Scientist: The target is a phage tail assembly protein from Betaproteobacteria, possibly just one domain of it: MSENKTTTTATAINNTERPSTSITLEEPIVRGATTIEALQLLRPRTADLRGLMLADVLNMKVDAMAALLPRITTPTLAVHEVNAMAPTDLVQCALGVAAFLVPKSAKQEEEQPA

The starting design is a minibinder of 71 residues: SEEEEVERLFFRMIRAVTRPGEGSGSREFSRVFREFRRRLRERPEVFDRYRERLSDSTKRIFDGLRRLALQ

Folding the sequences together gives this model.
């Protein structure tokens, strides 16, 4: 009976089985009459990384993020929205991606220096 | 030490993005990111010293994080 979620169409597409993380935006993205206040960040598949250097993704290069995030966000972000994203929100997305791609390295770097 | 504080802030941001399903993770991330940025602007040499302890992959992540924090 509830096939009509009547809300975000992006939620129903291909993200039901993929690992994902929820991000609440510090600065919501305004799309005319609607506002994106939160998004799901899906774990990238190999095809999502097409044309991108892993080093650039891990280094959070804005051009790499602007190409990648539209492929793995729900709702789907546009390139210009990624380019205008608040730095804290962009870093949160980029760090979430890095955690999907190199989780062991990120966690192991918690080792204390002194 | 100041390096331990940088590490603590970095670790908290990583934990905030890997925590499943809790909306408060993003709010904590934003708070920690602002403190990270503040310390980075005041004491960049501490961040340089901490960075040298990181693996190559984590250095890339840390460098990206610092660059965006300074925008």
């Amino acid at each position: 009976m509830s096939e009509n979620k009547t809300t975000t169409t992006a939620t129903a597409i291909n993200n039901t089985e993929r690992p994902s993380t929820s991000i609440t935006l510090e600065e919501p993205i305004v799309r005319g009459a609607t506002t994106i206040e939160a998004l799901q960040l899906l774990r990238p598949r190999t095809a999502d990384l097409r044309g991108l250097m892993l080093a650039d993704v891990l280094n959070m290069k804005v051009d790499a993020m602007a190409a990648l995030l539209p492929r793995i966000t729900t709702p789907t972000l546009a390139v210009h929205e990624v380019n205008a994203m608040a730095p804290t929100d962009l870093v949160q997305c980029a760090l979430g991606v890095a955690a999907f791609l190199v989780p062991k390295s990120a966690k192991q770097e918690e080792e204390q220096p002194a | 030490s100041e390096e331990e504080e940088v590490e603590r802030l970095f670790f908290r941001m990583i934990r905030a993005v890997t925590r499943p399903g809790e909306g408060s993770g993003s709010r904590e991330f934003s708070r920690v990111f602002r403190e990270f940025r503040r310390r980075l602007r005041e004491r960049p040499e501490v961040f340089d010293r901490y960075r040298e302890r990181l693996s190559d992959s984590t250095k890339r992540i840390f460098d990206g994080l610092r660059r965006l924090a300074l925008q």

How does it sit on the target?

Colleague: The structures and all effects on binding are computed predictions, not measurements. The binder's first, second and fourth helices cover a largely nonpolar patch. Its Ile14, Val17, Phe29, Phe33, Ile61, Leu65 and Leu68 lie against target residues including Leu58, Met60, Val91 and Leu95. On one side, binder Val17 and Ser26 hydrogen-bond to a target strand at Thr21 and Thr24. On the other, binder Arg60 and Arg67 hydrogen-bond to target Asn59.

Scientist: The first design has asparagine in place of Glu7, which rests on target Gln112, and tyrosine in place of Arg60, which lies against target Ala55 and Leu58. Could these boost binding?

Colleague: No, binding likely stays level, so the start remains the running best. Asn7 only grazes target Pro113. Tyr60 covers Ala55, Leu58 and Asn59 and keeps the backbone hydrogen bond to Asn59. The ring may simply do the work of arginine's long stem.

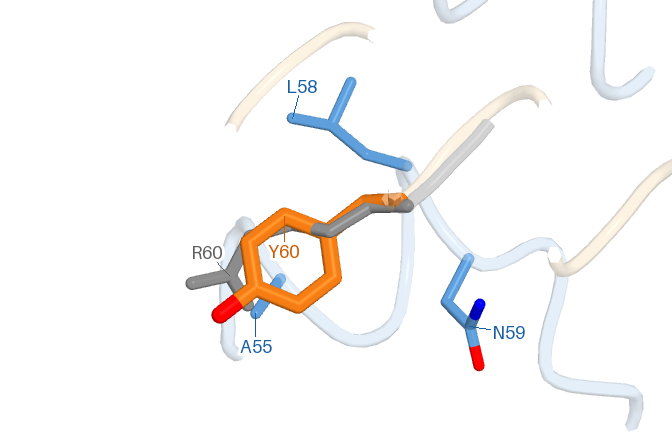
Tyrosine in place of Arg60 beside target Ala55, Leu58 and Asn59, with the old side chain gray, the new one orange and the target's residues blue. These views use one predicted model apiece and draw its polar contacts as dashes; the text follows the consensus of the predictions, so the two can differ.

Scientist: Binder Val17 touches target Gln92, Leu95 and Gly96, besides its backbone hydrogen bond to Thr21. Is binding impaired by threonine in place of Val17?

Colleague: Yes, predicted binding is badly impaired. Thr17 still meets Gln92 and Leu95 but loses Gly96 and the bond to Thr21, and a new hydrogen bond from binder Thr58 to target Glu109 doesn't compensate. Threonine has nearly valine's shape, so the likely trouble is a hydroxyl in a snug, nonpolar spot.

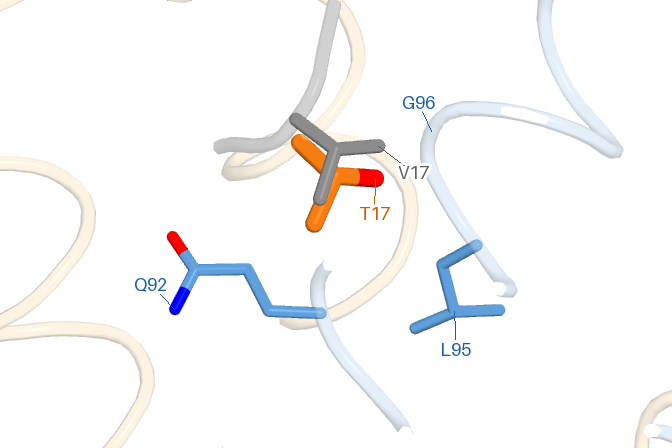
Threonine in place of Val17, with target Gln92, Leu95 and Gly96.

Scientist: Take alanine in place of Glu22, a loop residue with no lasting target contact, and phenylalanine in place of Leu68, which sits on target Met60, Leu90 and Val91. Does the pair impair binding?

Colleague: No, it improves predicted binding, and this becomes the running best. Ala22 just brushes target Ser22. Phe68 meets the same residues as the leucine, and binder Leu65 now reaches Met60. A larger ring may fill that hydrophobic patch better, but the replacements came together, so neither can claim the credit.

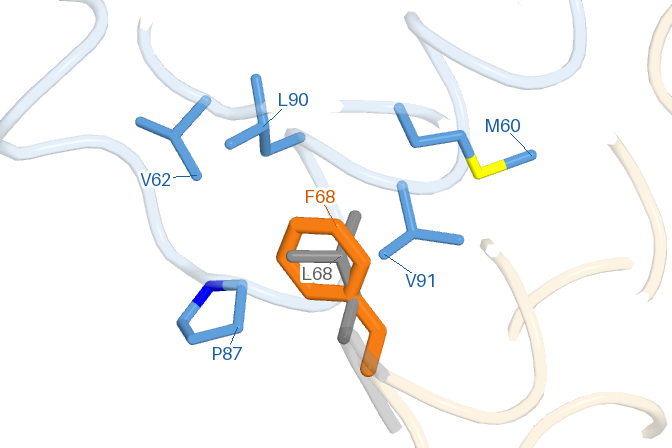
Phenylalanine in place of Leu68, with target Met60, Val62, Pro87, Leu90 and Val91.

Scientist: In the running best, the binder's loop residue Leu54 only skims target Glu110. Could isoleucine in place of Leu54 strengthen binding?

Colleague: No, it likely weakens binding sharply. Ile54 has no stable target contact, and binder Ile61 comes off target Leu58. Branching closer to the backbone might shift the loop and the following helix, though Leu54's faint contact doesn't explain so large a loss.

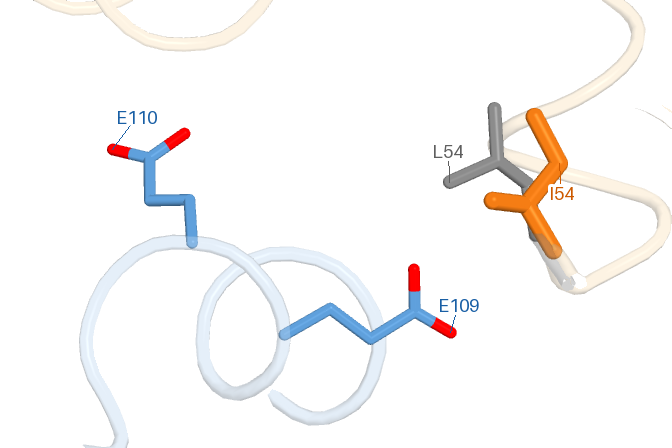
Isoleucine in place of Leu54, with target Glu109 and Glu110.

Scientist: Is binding impaired by aspartate in place of Phe11, which grazes target Glu111, together with methionine in place of Val17, which sits on target Leu95 and Gly96?

Colleague: Yes, severely in the prediction, which gives no reliable placement for the binder. Methionine may be too long for valine's spot, and aspartate trades a large nonpolar group for a charge near the target's acidic tail. Either could be responsible.

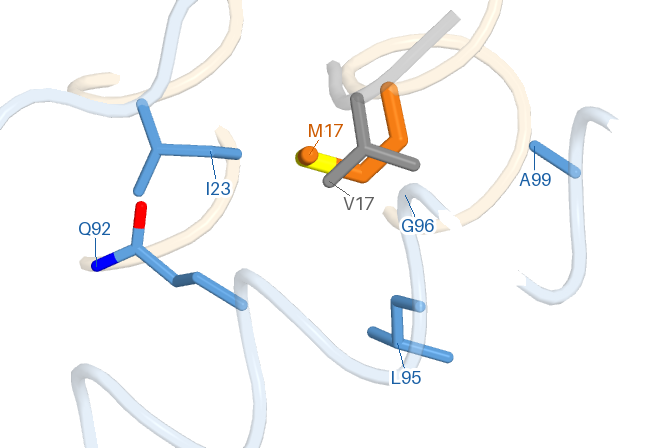
Methionine in place of Val17, with target Ile23, Gln92, Leu95, Gly96 and Ala99.

Scientist: Binder Arg67 hydrogen-bonds to target Asn59, including its backbone. Does phenylalanine in place of Arg67 impair binding?

Colleague: No, modelled binding is left intact, and the running best stands. Phe67 makes no lasting target contact, and the hydrogen bond from binder Ser30 to target Glu26 goes too. Arginine's bonds at this edge apparently add little, perhaps because water can satisfy the same groups.

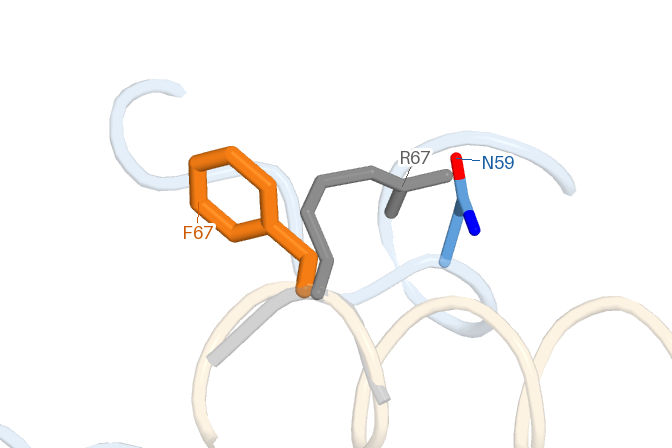
Phenylalanine in place of Arg67, with target Asn59.

Scientist: Consider phenylalanine in place of Arg53, which stays clear of the target, and methionine in place of Phe68, which covers target Met60, Leu90 and Val91. Could they boost binding?

Colleague: No, binding likely stays about the same, and neither is kept. Phe53 also stays clear. Met68 holds Leu90 and Val91 but lets go of Met60, which suggests that position 68 can work without an aromatic ring.

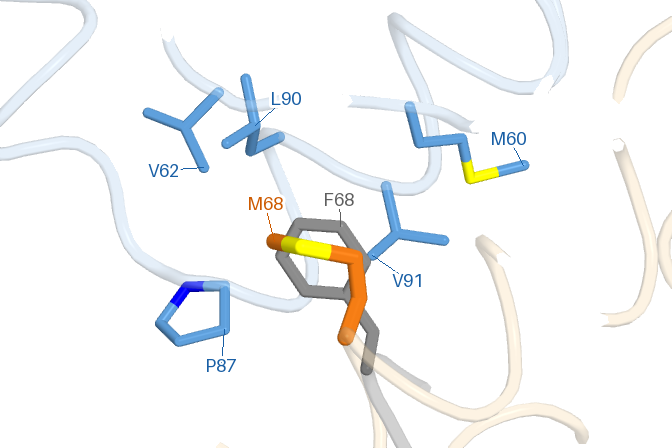
Methionine in place of Phe68, with target Met60, Val62, Pro87, Leu90 and Val91.

Scientist: Binder Phe10 has no regular target partner, while Ser26 hydrogen-bonds to target Gln92 and the backbone of Thr24. Is binding impaired by serine in place of Phe10 plus glutamine in place of Ser26?

Colleague: Yes, it's expected to fall steeply, with no trustworthy pose for the complex. Glutamine may be too long to make serine's close bonds. Losing Phe10 could also loosen the binder's own core, so the cause is uncertain.

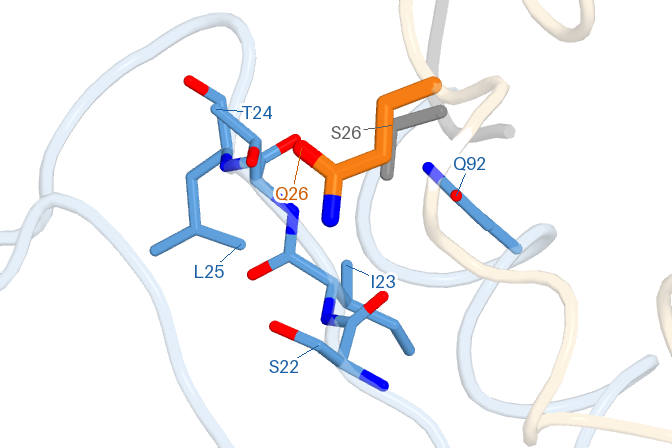
Glutamine in place of Ser26, laid onto the earlier design's pose, with target Ser22, Ile23, Thr24, Leu25 and Gln92.

Scientist: Binder Phe33 rests on target Val91. Does leucine in place of Phe33 impair binding?

Colleague: Yes, predicted binding drops a long way. Leu33 no longer holds on to the target, and binder Val17 loses both Gly96 and its bond to Thr21. Leucine is hydrophobic too, so the ring's size and shape probably matter, perhaps by setting how the binder sits.

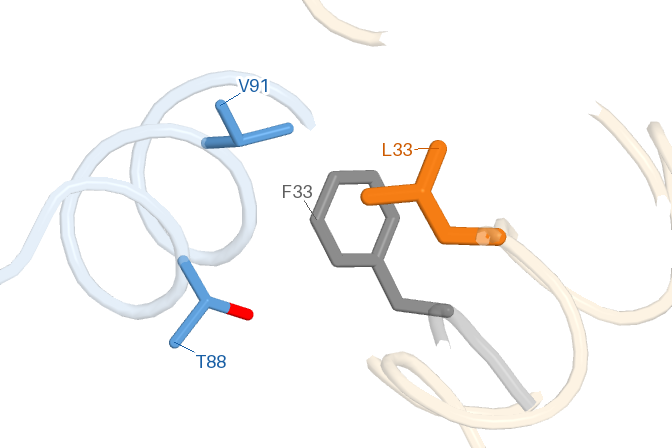
Leucine in place of Phe33, with target Thr88 and Val91.

Scientist: What about histidine in place of Phe33, that same Val91 partner, with lysine in place of Thr58, which brushes target Ala106? Could they tighten binding?

Colleague: No, they likely reduce it greatly. His33 only skims target Thr88, and Lys58 skims Val102 and Lys104. Binder Ser57 gains Val102, but Val17 loses the same contacts as with leucine at 33. That echo suggests a smaller, more polar ring can't stand in for phenylalanine, although the lysine may contribute.

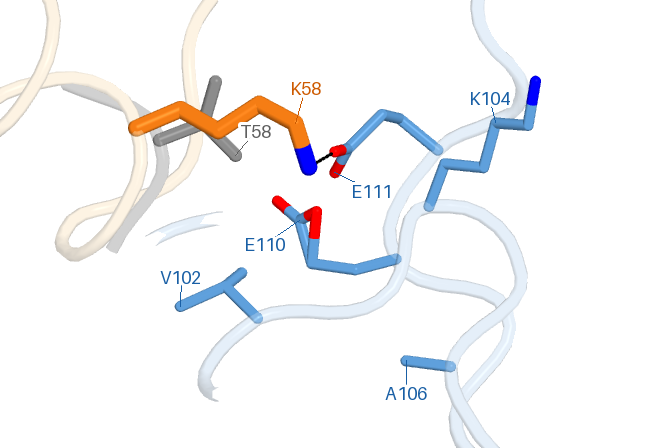
Lysine in place of Thr58, with target Val102, Lys104, Ala106, Glu110 and Glu111.

Scientist: Is binding impaired by phenylalanine in place of Arg15, which doesn't engage the target, along with glutamate in place of Ser26, which bonds to target Thr24 and Gln92?

Colleague: Yes, heavily, by the prediction. Phe15 finds no partner. The new glutamate loses serine's hydrogen bonds and only grazes target Thr24, Glu26 and Gln92, while binder Ser30 loses its bond to target Glu26. Charge repulsion may add to a problem of length shared with glutamine, though neither replacement at 26 appears alone.

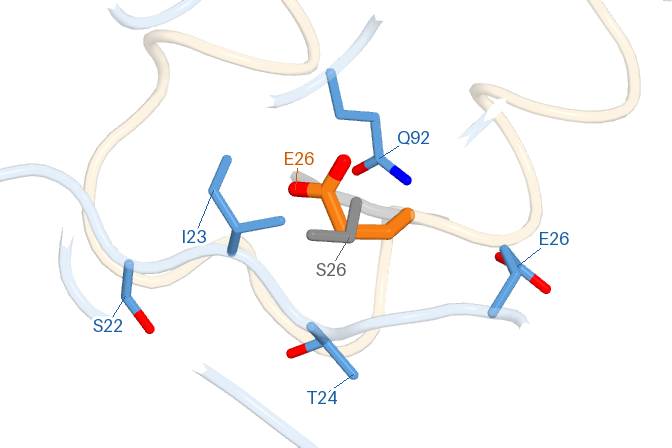
Glutamate in place of Ser26, with target Ser22, Ile23, Thr24, Glu26 and Gln92.

Scientist: Binder Ser30 hydrogen-bonds to target Glu26. Does arginine in place of Ser30 impair binding?

Colleague: No, it improves modelled binding and joins Ala22 and Phe68 in the running best. Arg30 lies along target Glu26 and hydrogen-bonds to the backbone of Thr24. Its reach probably gives a second hold on that strand, beside Ser26, and its positive charge should suit the acidic surroundings.

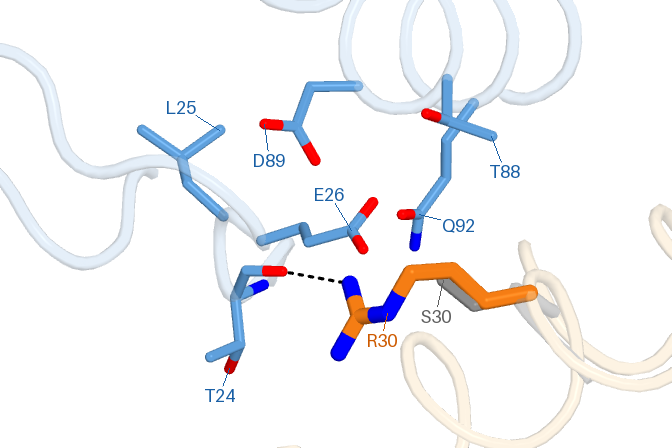
Arginine in place of Ser30, with target Thr24, Leu25, Glu26, Thr88, Asp89 and Gln92.

Scientist: Binder Ile14 touches target Leu95, and Phe68 now covers Met60, Pro87, Leu90 and Val91. Could leucine in place of Ile14 and tryptophan in place of Phe68 boost binding?

Colleague: No, binding likely holds level, so both are dropped. Leu14 keeps Leu95. Trp68 adds Val62 and a hydrogen bond to the backbone of Met60, while binder Arg60 stops leaning on Asn59. Gains and losses may cancel.

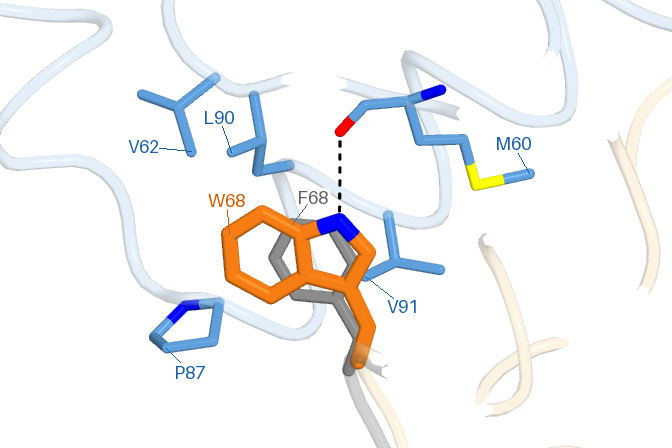
Tryptophan in place of Phe68, with target Met60, Val62, Pro87, Leu90 and Val91.

Scientist: Is binding impaired by serine in place of Glu7, now free of the target, and proline in place of Ser55, which grazes target Glu110?

Colleague: No, it's predicted to be preserved, and the running best is unchanged. Ser7 hydrogen-bonds to target Glu109, and binder Ile14 gains Lys107. Pro55 has no stable contact, and binder Arg60 loses its backbone bond to Asn59. The target's tail may be too mobile for new contacts there to add much.

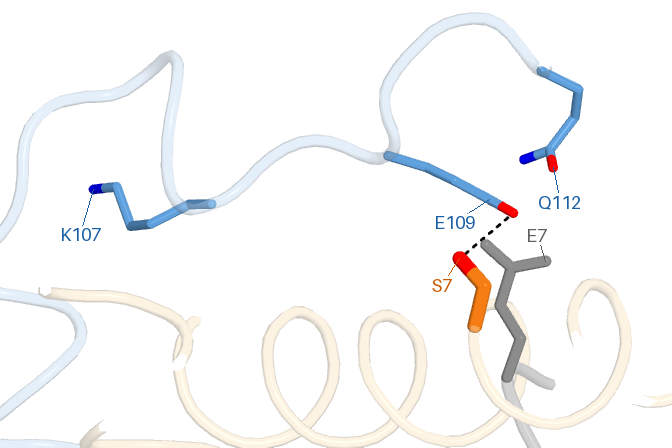
Serine in place of Glu7, with target Lys107, Glu109 and Gln112.

Scientist: Does tryptophan in place of Phe68, by itself on the patch around target Met60 and Val91, impair binding?

Colleague: No, expected binding is left intact but no better, so phenylalanine stays. Trp68 again reaches Val62 and bonds to the Met60 backbone. Binder Ser57 gains target Val102, and Arg60 again eases off Asn59. The site seems to have room for a larger ring without rewarding it.

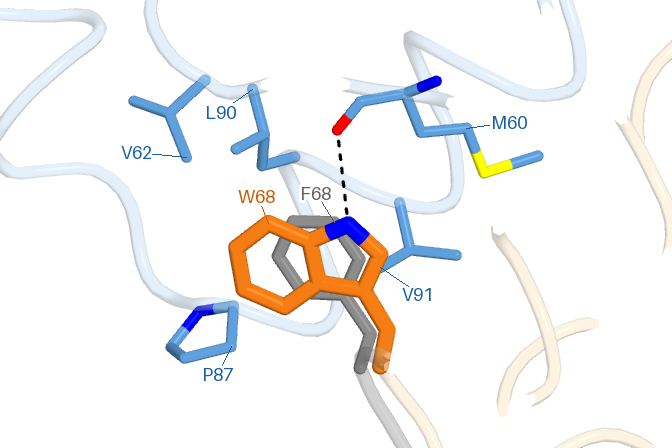
Tryptophan in place of Phe68 as a single replacement, with target Met60, Val62, Pro87, Leu90 and Val91.

Scientist: Binder Thr18 lightly touches target Ala99. Could glutamine in place of Thr18 strengthen binding?

Colleague: No, binding likely stays where it is, and threonine remains. Gln18 settles against Ala99, binder Phe11 gains target Gln108, and binder Ile61 gains Val102. These contacts lie toward the rim and presumably bury too little to matter.

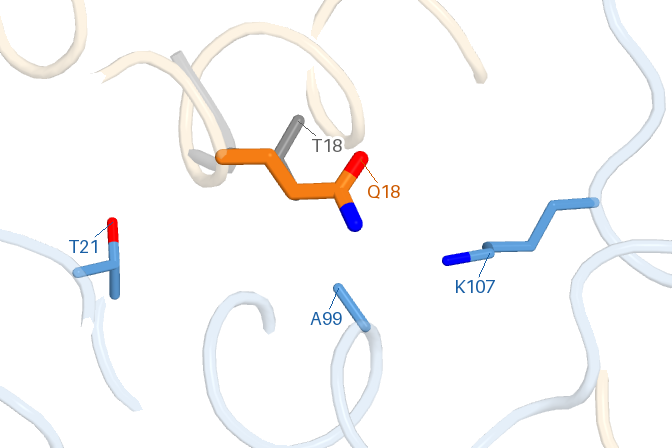
Glutamine in place of Thr18, with target Thr21, Ala99 and Lys107.

Scientist: Neither Glu5 nor Asp56 of the binder engages the target. Is binding impaired by isoleucine in place of Glu5 and proline in place of Asp56?

Colleague: No, it's preserved in the prediction, with no gain to carry forward. Both new residues stay off the target. Position 56 begins the fourth helix, where proline is often tolerated.

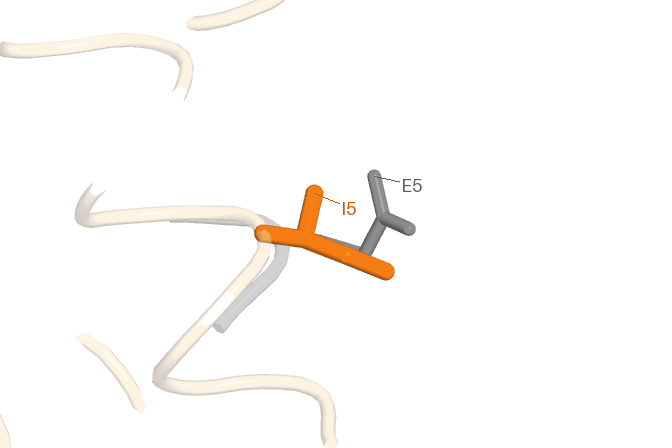
Isoleucine in place of Glu5, with no target residue close enough to be drawn.

Scientist: Take threonine in place of Val17, over target Leu95 and Gly96, with phenylalanine in place of Leu65, against target Met60 and Leu95. Does that impair binding?

Colleague: Yes, predicted binding is far weaker, and the binder has no dependable position. Threonine alone was very costly earlier and could account for this. Phe65 might also crowd the interface, but its effect can't be separated.

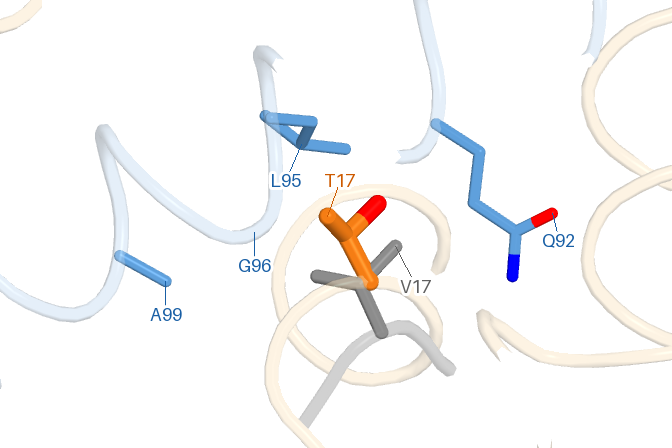
Threonine in place of Val17, laid onto the earlier design's pose, with target Gln92, Leu95, Gly96 and Ala99.

Scientist: Which design is best overall?

Colleague: The one with alanine in place of Glu22, arginine in place of Ser30 and phenylalanine in place of Leu68. It is predicted to bind far better than the start, with a confidently modelled interface. Its sequence is: SEEEEVERLFFRMIRAVTRPGAGSGSREFRRVFREFRRRLRERPEVFDRYRERLSDSTKRIFDGLRRFALQ

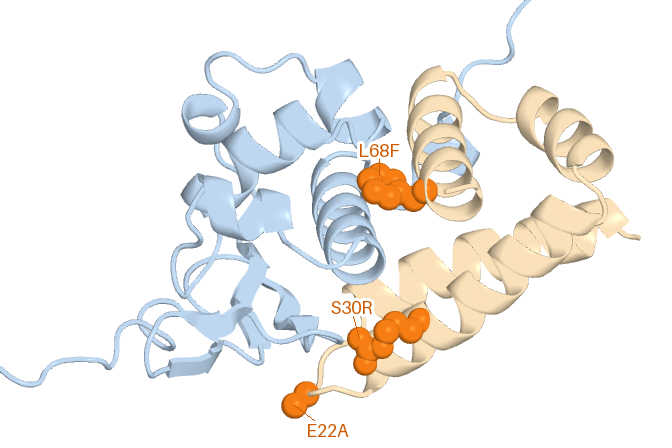
The whole final complex, with the target pale blue, the binder pale orange and the side chains that differ from the start as orange spheres.

Scientist: So what does this target want from a binder?

Colleague: The predictions favor close nonpolar cover of the target helix bearing Val91, Leu95 and Gly96, with valine at binder position 17 and phenylalanine at 33. Ile14, Phe29, Ile61 and Leu65 complete the hydrophobic surface, which extends to target Leu58 and Met60. Position 68 suits a large hydrophobic side chain, with methionine and tryptophan doing about as well as phenylalanine. At the target's strand, they favor a small serine at binder position 26 and a long arginine at 30, both bonding to the backbone of Thr24.

They argue against threonine at 17, leucine at 33 and isoleucine for Leu54. Less certainly, since other replacements came along, they disfavor methionine at 17, histidine at 33 and longer side chains at 26. Binder positions 60 and 67 appear tolerant, and extra contacts at the rim or with the target's tail bring little predicted benefit.